Interviewer: What is the target?

Designer: It is the pimeloyl-ACP methyl ester carboxylesterase of Lachnobacterium bovis.

Interviewer: And which site on it matters here?

Designer: A largely hydrophobic surface, formed by the target's N-terminal segment and by helices much further along its chain. It is rich in leucine, isoleucine and phenylalanine, with some threonines and lysines among them.

Interviewer: The target sequence is: MKNFTKKLLFFTTLSIVTMEGYNKYISYKSKEDLKDSSVNGDYYDYKYGNIYYKKRGHGSPLLLIHDLNPMASSKEWDKLSVLLEKNHTVYTIDLLGCGLSDKPNLTYTTYFYVQLINSFIKNVIKEETTVVASHLSNTVVTMANQMEPDLFTKLFLINPISPDCTRGDINFIEKLKKKLINTPILGTFIYNITFSKKNILNVFKEGYFYDFTKIDQSLLNTYHANSHIDNSAGKYLYSSMISNYLDVNLNNAYENIQTETTIISSRNNFASNEEFNTIANKNDQIDVITISNCKLMPHLENPIKISKLINK

The starting design, a 72-residue minibinder, is: MRDYDDEDYDLEEELAKADPGFREWLLAWLRLIVAENGGPNLSDEEIIRAFMEELDVSERQARQMLEVLRAS

What are the mutants judged on?

Designer: Every structure and every change in binding is a computer prediction, not a measurement. Each mutant is made from the working design, meaning the best one so far, and compared with it. The starting design has no reliably predicted position on the target.

Interviewer: What does A35V, in the binder's second helix, do to affinity?

Designer: It leaves predicted affinity about where it is. Valine offers more hydrophobic surface than alanine, but neither version settles convincingly on the target, so there are no trustworthy contacts to compare. The starting design stays.

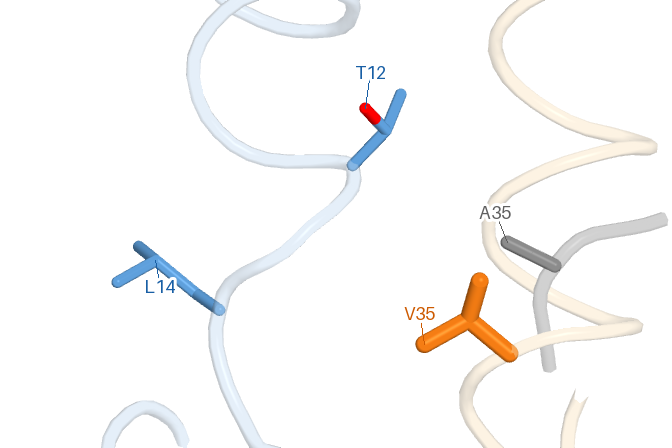
Binder mutation A35V, with the old side chain in gray, the new one in orange, and target residues T12 and L14 in blue. Dashes in these pictures mark polar contacts in a single prediction; a bond that most other predictions lack is treated as absent in the text.

Interviewer: What is the net effect of A35I at the same position?

Designer: Essentially none on predicted binding. Isoleucine is a carbon larger than valine, yet the binder's placement remains uncertain. The mutation is not kept.

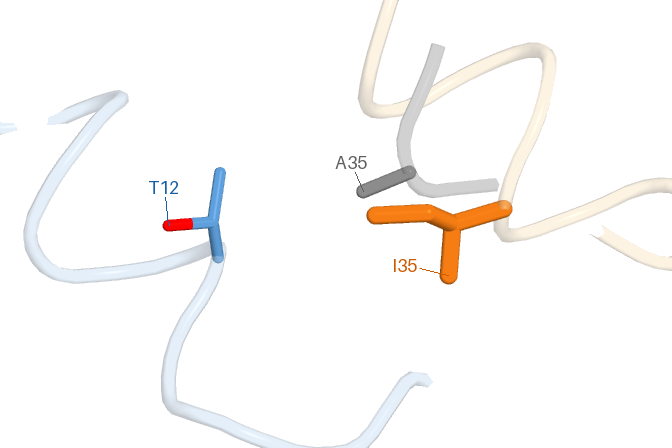
Binder mutation A35I, shown with target T12.

Interviewer: Is D5N, in the loop near the binder's N-terminus, beneficial for engaging the target?

Designer: No, it is predicted to be inconsequential. Asparagine removes a negative charge while keeping much of aspartate's shape. The complex is still poorly defined, and D5 stays.

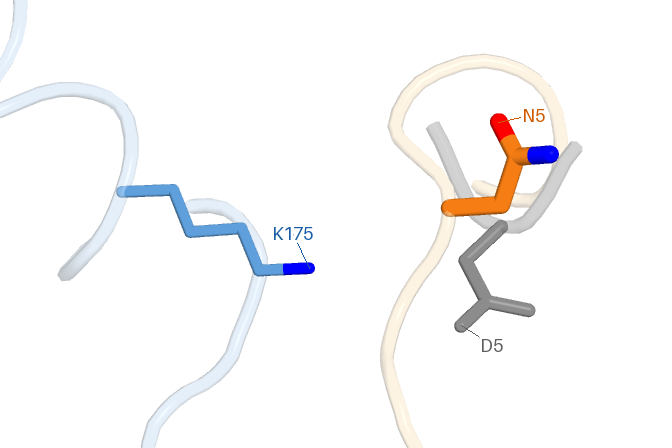
Binder mutation D5N with target K175, the old binder overlaid on the new pose.

Interviewer: Would Y9F, also at a loop position in the binder, strengthen its grip?

Designer: Yes, it strengthens predicted binding. With tyrosine there is no dependable arrangement, whereas now there is one, with binder F9 resting against target F172. The mutation removes only a hydroxyl, so a reasonable inference is that a wholly nonpolar ring suits this aromatic patch better. The Y9F mutant becomes the working design.

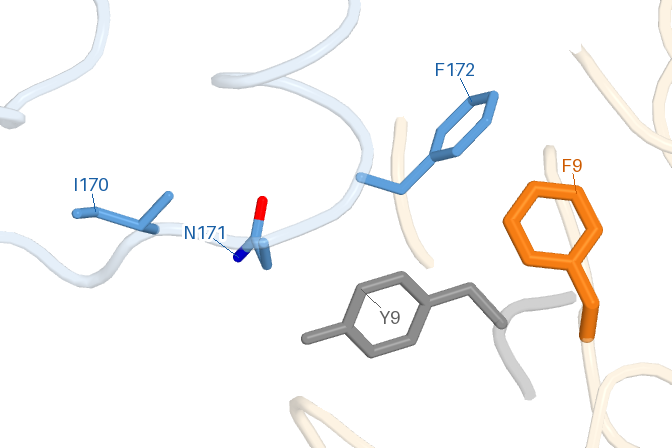
Binder mutation Y9F, shown with target I170, N171 and F172.

Interviewer: With F9 in place, what does A35D do to affinity?

Designer: Computed affinity hardly moves. Binder A35 sits against target T12, while aspartate only grazes target L9 and T12. The binder shifts: its F22 exchanges target K177 for L176, its P40 leaves target L9, and its L55 leaves target L180. A carboxylate seems to have little to offer these uncharged neighbours, though it carries no clear cost. It is not kept.

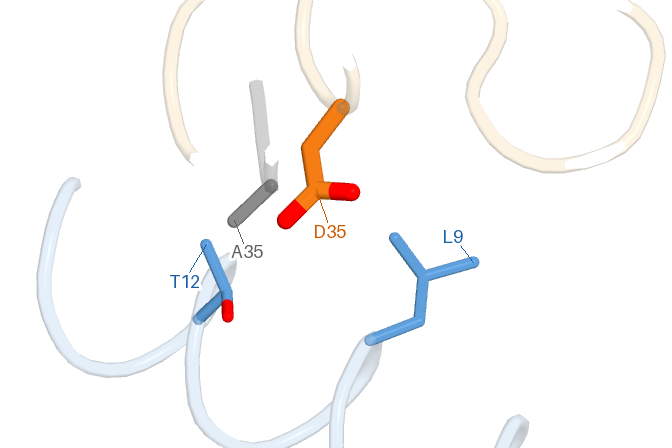
Binder mutation A35D, shown with target L9 and T12.

Interviewer: What is the net effect of A35V, this time on the design carrying Y9F?

Designer: A large gain in predicted binding. Where alanine reaches target T12, valine lies against both L9 and T12. The pose also changes, bringing binder M1 to target K175, binder E14 to target F172, and binder F22 to target L176. Binder W25 gives up target K177 and L180, and binder W29 gives up target G187.

Valine's branched, nonpolar side chain probably fits beside the leucine better than alanine or aspartate, although the rearrangement may contribute too. The same mutation makes no clear difference in the starting design, which suggests it needs the placement that comes with F9. The working design now carries Y9F and A35V.

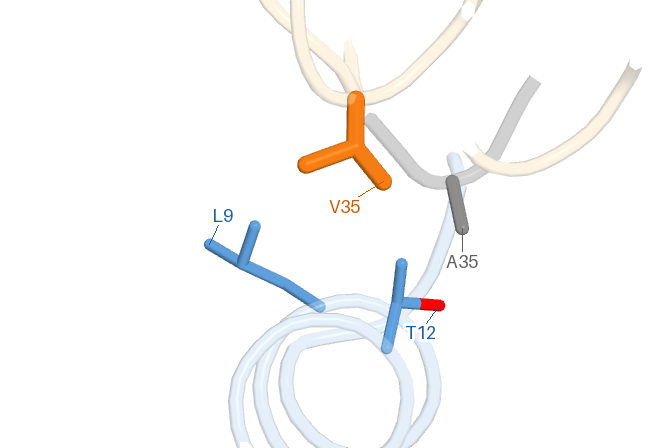
Binder mutation A35V, shown with target L9 and T12.

Interviewer: Can L55M, in the binder's third helix, be regarded as beneficial?

Designer: No, it is predicted to be highly detrimental. Binder L55 contacts target L176, and methionine reaches L180 as well, but the binder moves. Its F22 loses target L176 and L180, its W25 trades target L186 for K177 and L180, and its W29 regains target G187. The longer, more flexible side chain may favor an arrangement that packs less well overall, despite its own added contact. L55 stays.

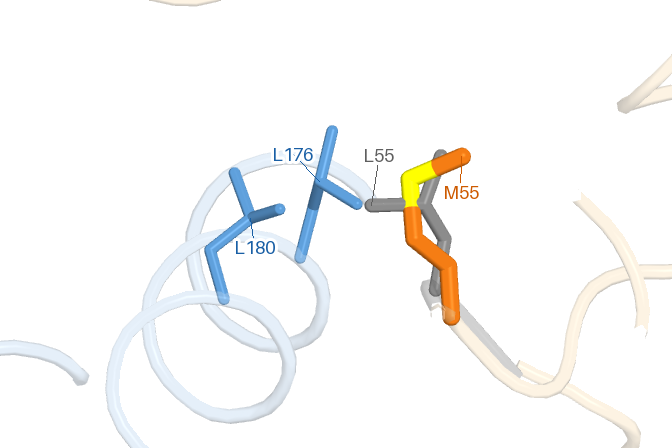
Binder mutation L55M with target L176 and L180, the old binder overlaid on the new pose.

Interviewer: Would F22V, in the binder's second helix, tighten the grip?

Designer: No, the modelled grip is far weaker. Binder F22 lies across target I173, L176, K177 and L180, and with valine the binder can no longer be placed reliably. Valine is hydrophobic too, but presumably too short to cover the surface that the ring spans. The working design keeps F22.

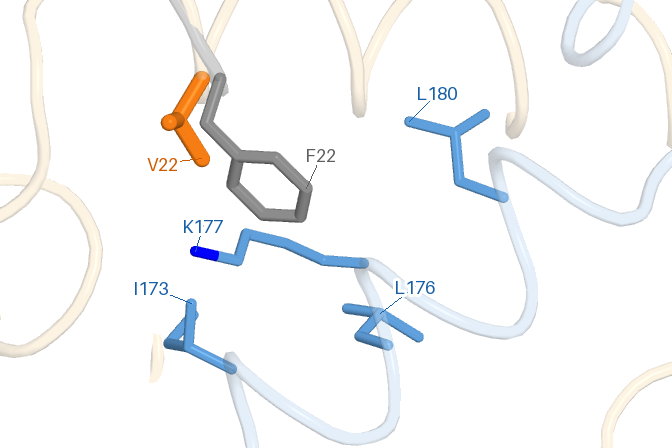
Binder mutation F22V with target I173, L176, K177 and L180, the mutant overlaid on the earlier design's pose.

Interviewer: And what does F22H do to affinity?

Designer: It sharply reduces predicted affinity. Histidine retains target I173 and K177 but loses L176 and L180. As the pose shifts, the salt bridge from binder D19 to target K177 breaks. Binder W25 moves from target L186 and I190 to K177 and L180, and binder L15 picks up target I173. Histidine has a ring, but a smaller, polar one. Together with valine, it suggests that this position needs both size and hydrophobicity. F22 stays.

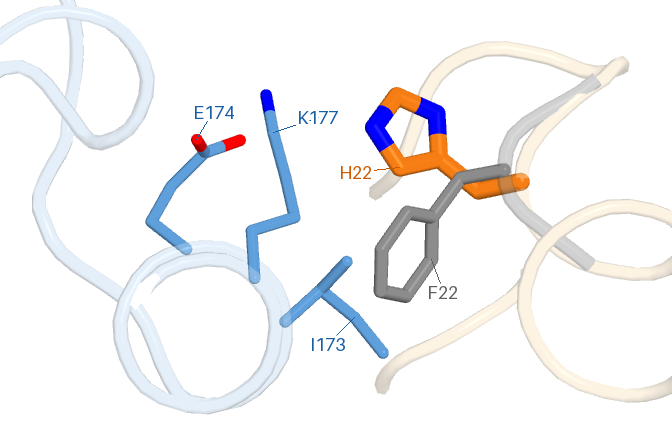
Binder mutation F22H with target I173, E174 and K177, the old binder overlaid on the new pose.

Interviewer: What is the net effect of L11I, in the binder's first helix?

Designer: A large loss in predicted binding. Binder L11 only brushes target F172, yet the isoleucine mutant has no well-defined position on the target. That slight contact doesn't explain the result. Isoleucine branches closer to the backbone and might disturb the helix or the binder's own packing, but this is conjecture. L11 stays.

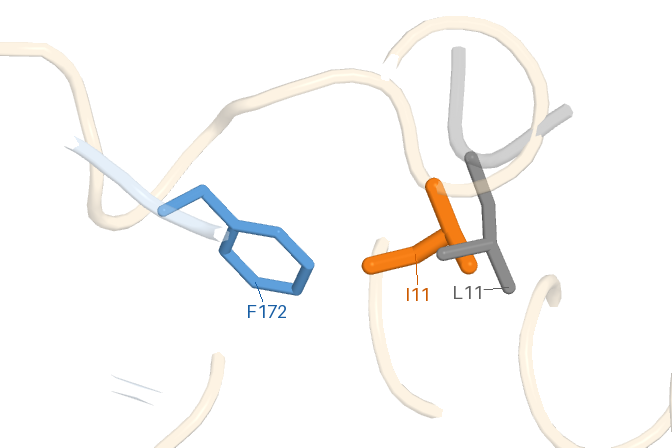
Binder mutation L11I with target F172, the mutant overlaid on the earlier design's pose.

Interviewer: Does W25V, in the binder's second helix, benefit engagement?

Designer: No, it makes little predicted difference. Binder W25 covers target L186, F189 and I190, while valine meets L180 instead. Binder D56 gains contact with target K179, binder M1 loses target K175, and binder F22 loses target L180. The gains may offset the losses. A large residue with broad contacts can apparently be replaceable, but with no advantage to the change, W25 stays.

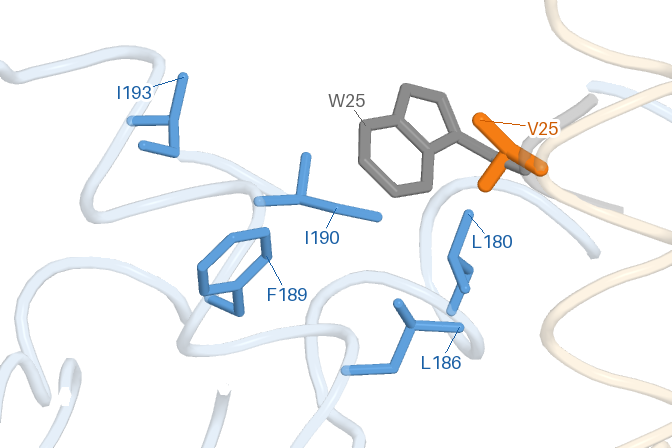
Binder mutation W25V, shown with target L180, L186, F189, I190 and I193.

Interviewer: Would D56E, in the loop after the binder's third helix, strengthen its hold?

Designer: No, computed binding stays roughly where it is. Binder D56 scarcely reaches target K179. Glutamate, a methylene longer, lies against that lysine and forms a salt bridge with it. Such a pair can cost about as much in lost hydration and flexibility as it returns, which may be the case here. The mutation is not carried forward.

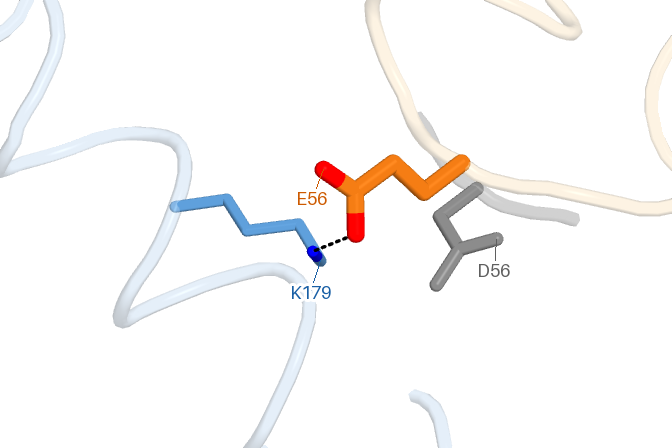
Binder mutation D56E, shown with target K179.

Interviewer: How does M65Y, in the binder's fourth helix, affect affinity?

Designer: It greatly lowers expected affinity. Binder M65 nestles against target F172, and with tyrosine no convincing complex emerges. Methionine can bend to fit around a ring, whereas tyrosine is bulky, stiffer and polar at its tip, so crowding or a poorly accommodated hydroxyl could be responsible. M65 stays.

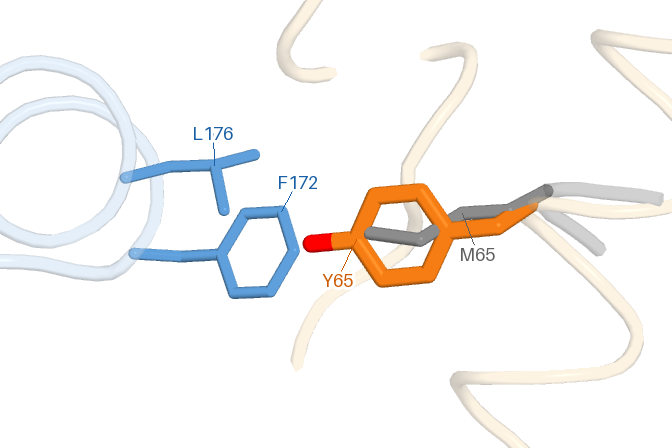
Binder mutation M65Y with target F172 and L176, the mutant overlaid on the earlier design's pose.

Interviewer: What is the net effect of L32I, in the binder's second helix?

Designer: A net gain in predicted binding. Binder L32 touches target T12, I16 and L186. Isoleucine keeps I16 and L186, while binder R31 takes up the contact with target T12. Further away, binder R70 now hydrogen-bonds to the backbone of target K2 and leans on target F4. Leucine and isoleucine are the same size, so the benefit plausibly comes from a change of shape that lets other residues meet the target's N-terminal segment. L32I joins Y9F and A35V in the working design.

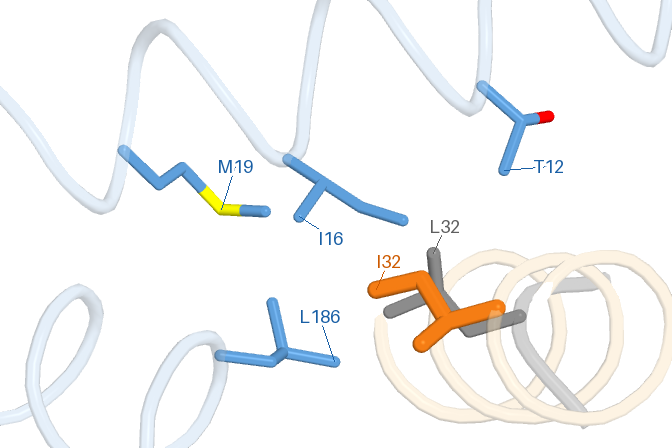
Binder mutation L32I, shown with target T12, I16, M19 and L186.

Interviewer: Can L55Y, back in the binder's third helix, be counted as beneficial?

Designer: No, it is very damaging to predicted binding. Leucine sits against target L176, while the tyrosine mutant cannot be positioned with confidence. Since methionine also fares badly, this spot appears to favor leucine's compact, branched shape over a longer chain or a ring. L55 stays.

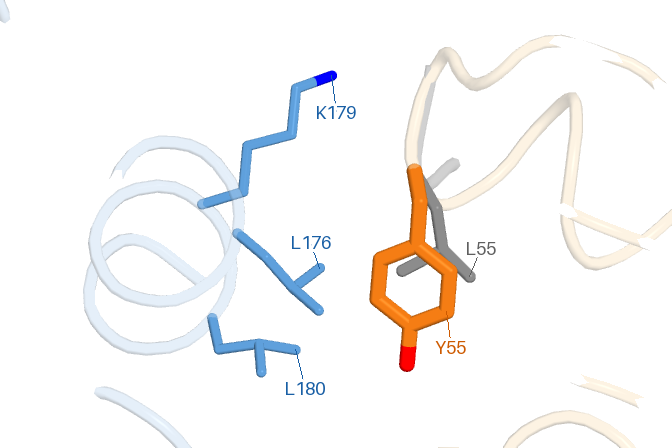
Binder mutation L55Y, shown with target L176, K179 and L180.

Interviewer: Which design is best overall?

Designer: The one carrying Y9F, L32I and A35V. It is predicted to bind far better than the starting design, and its interface is modelled with confidence.

Its sequence is: MRDYDDEDFDLEEELAKADPGFREWLLAWLRIIVVENGGPNLSDEEIIRAFMEELDVSERQARQMLEVLRAS

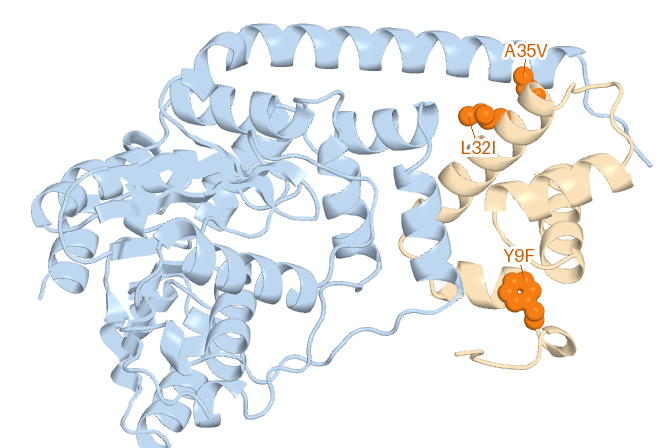
The whole final complex, with the target in pale blue, the binder in pale orange, and the side chains from Y9F, L32I and A35V as orange spheres.

Interviewer: What does this target want from a binder?

Designer: The predictions favor closely fitted hydrophobic side chains across both parts of the site. Against target F172, they favor phenylalanine at binder position 9 and flexible methionine at 65, each over tyrosine. Binder position 22 does best with a large nonpolar ring spanning target I173, L176, K177 and L180, and position 55 with leucine against target L176. Toward the target's N-terminal helix, they favor branched aliphatic residues: valine at binder position 35 against target L9 and T12, once F9 is present, and isoleucine at 32 between target I16 and L186.

Binder W29 also makes broad contact, and binder D19 and R70 add polar links to target K177 and K2, though no mutant tests these residues directly. Binder position 25 tolerates valine, and an added salt bridge from position 56 brings no predicted gain.

The changes to avoid in the binder, according to the predictions, are a small or polar residue at 22, methionine or tyrosine at 55, tyrosine at 65, and isoleucine at 11. Hydrophobicity alone is a poor guide, since the same leucine-to-isoleucine mutation improves predicted binding at 32 and greatly weakens it at 11.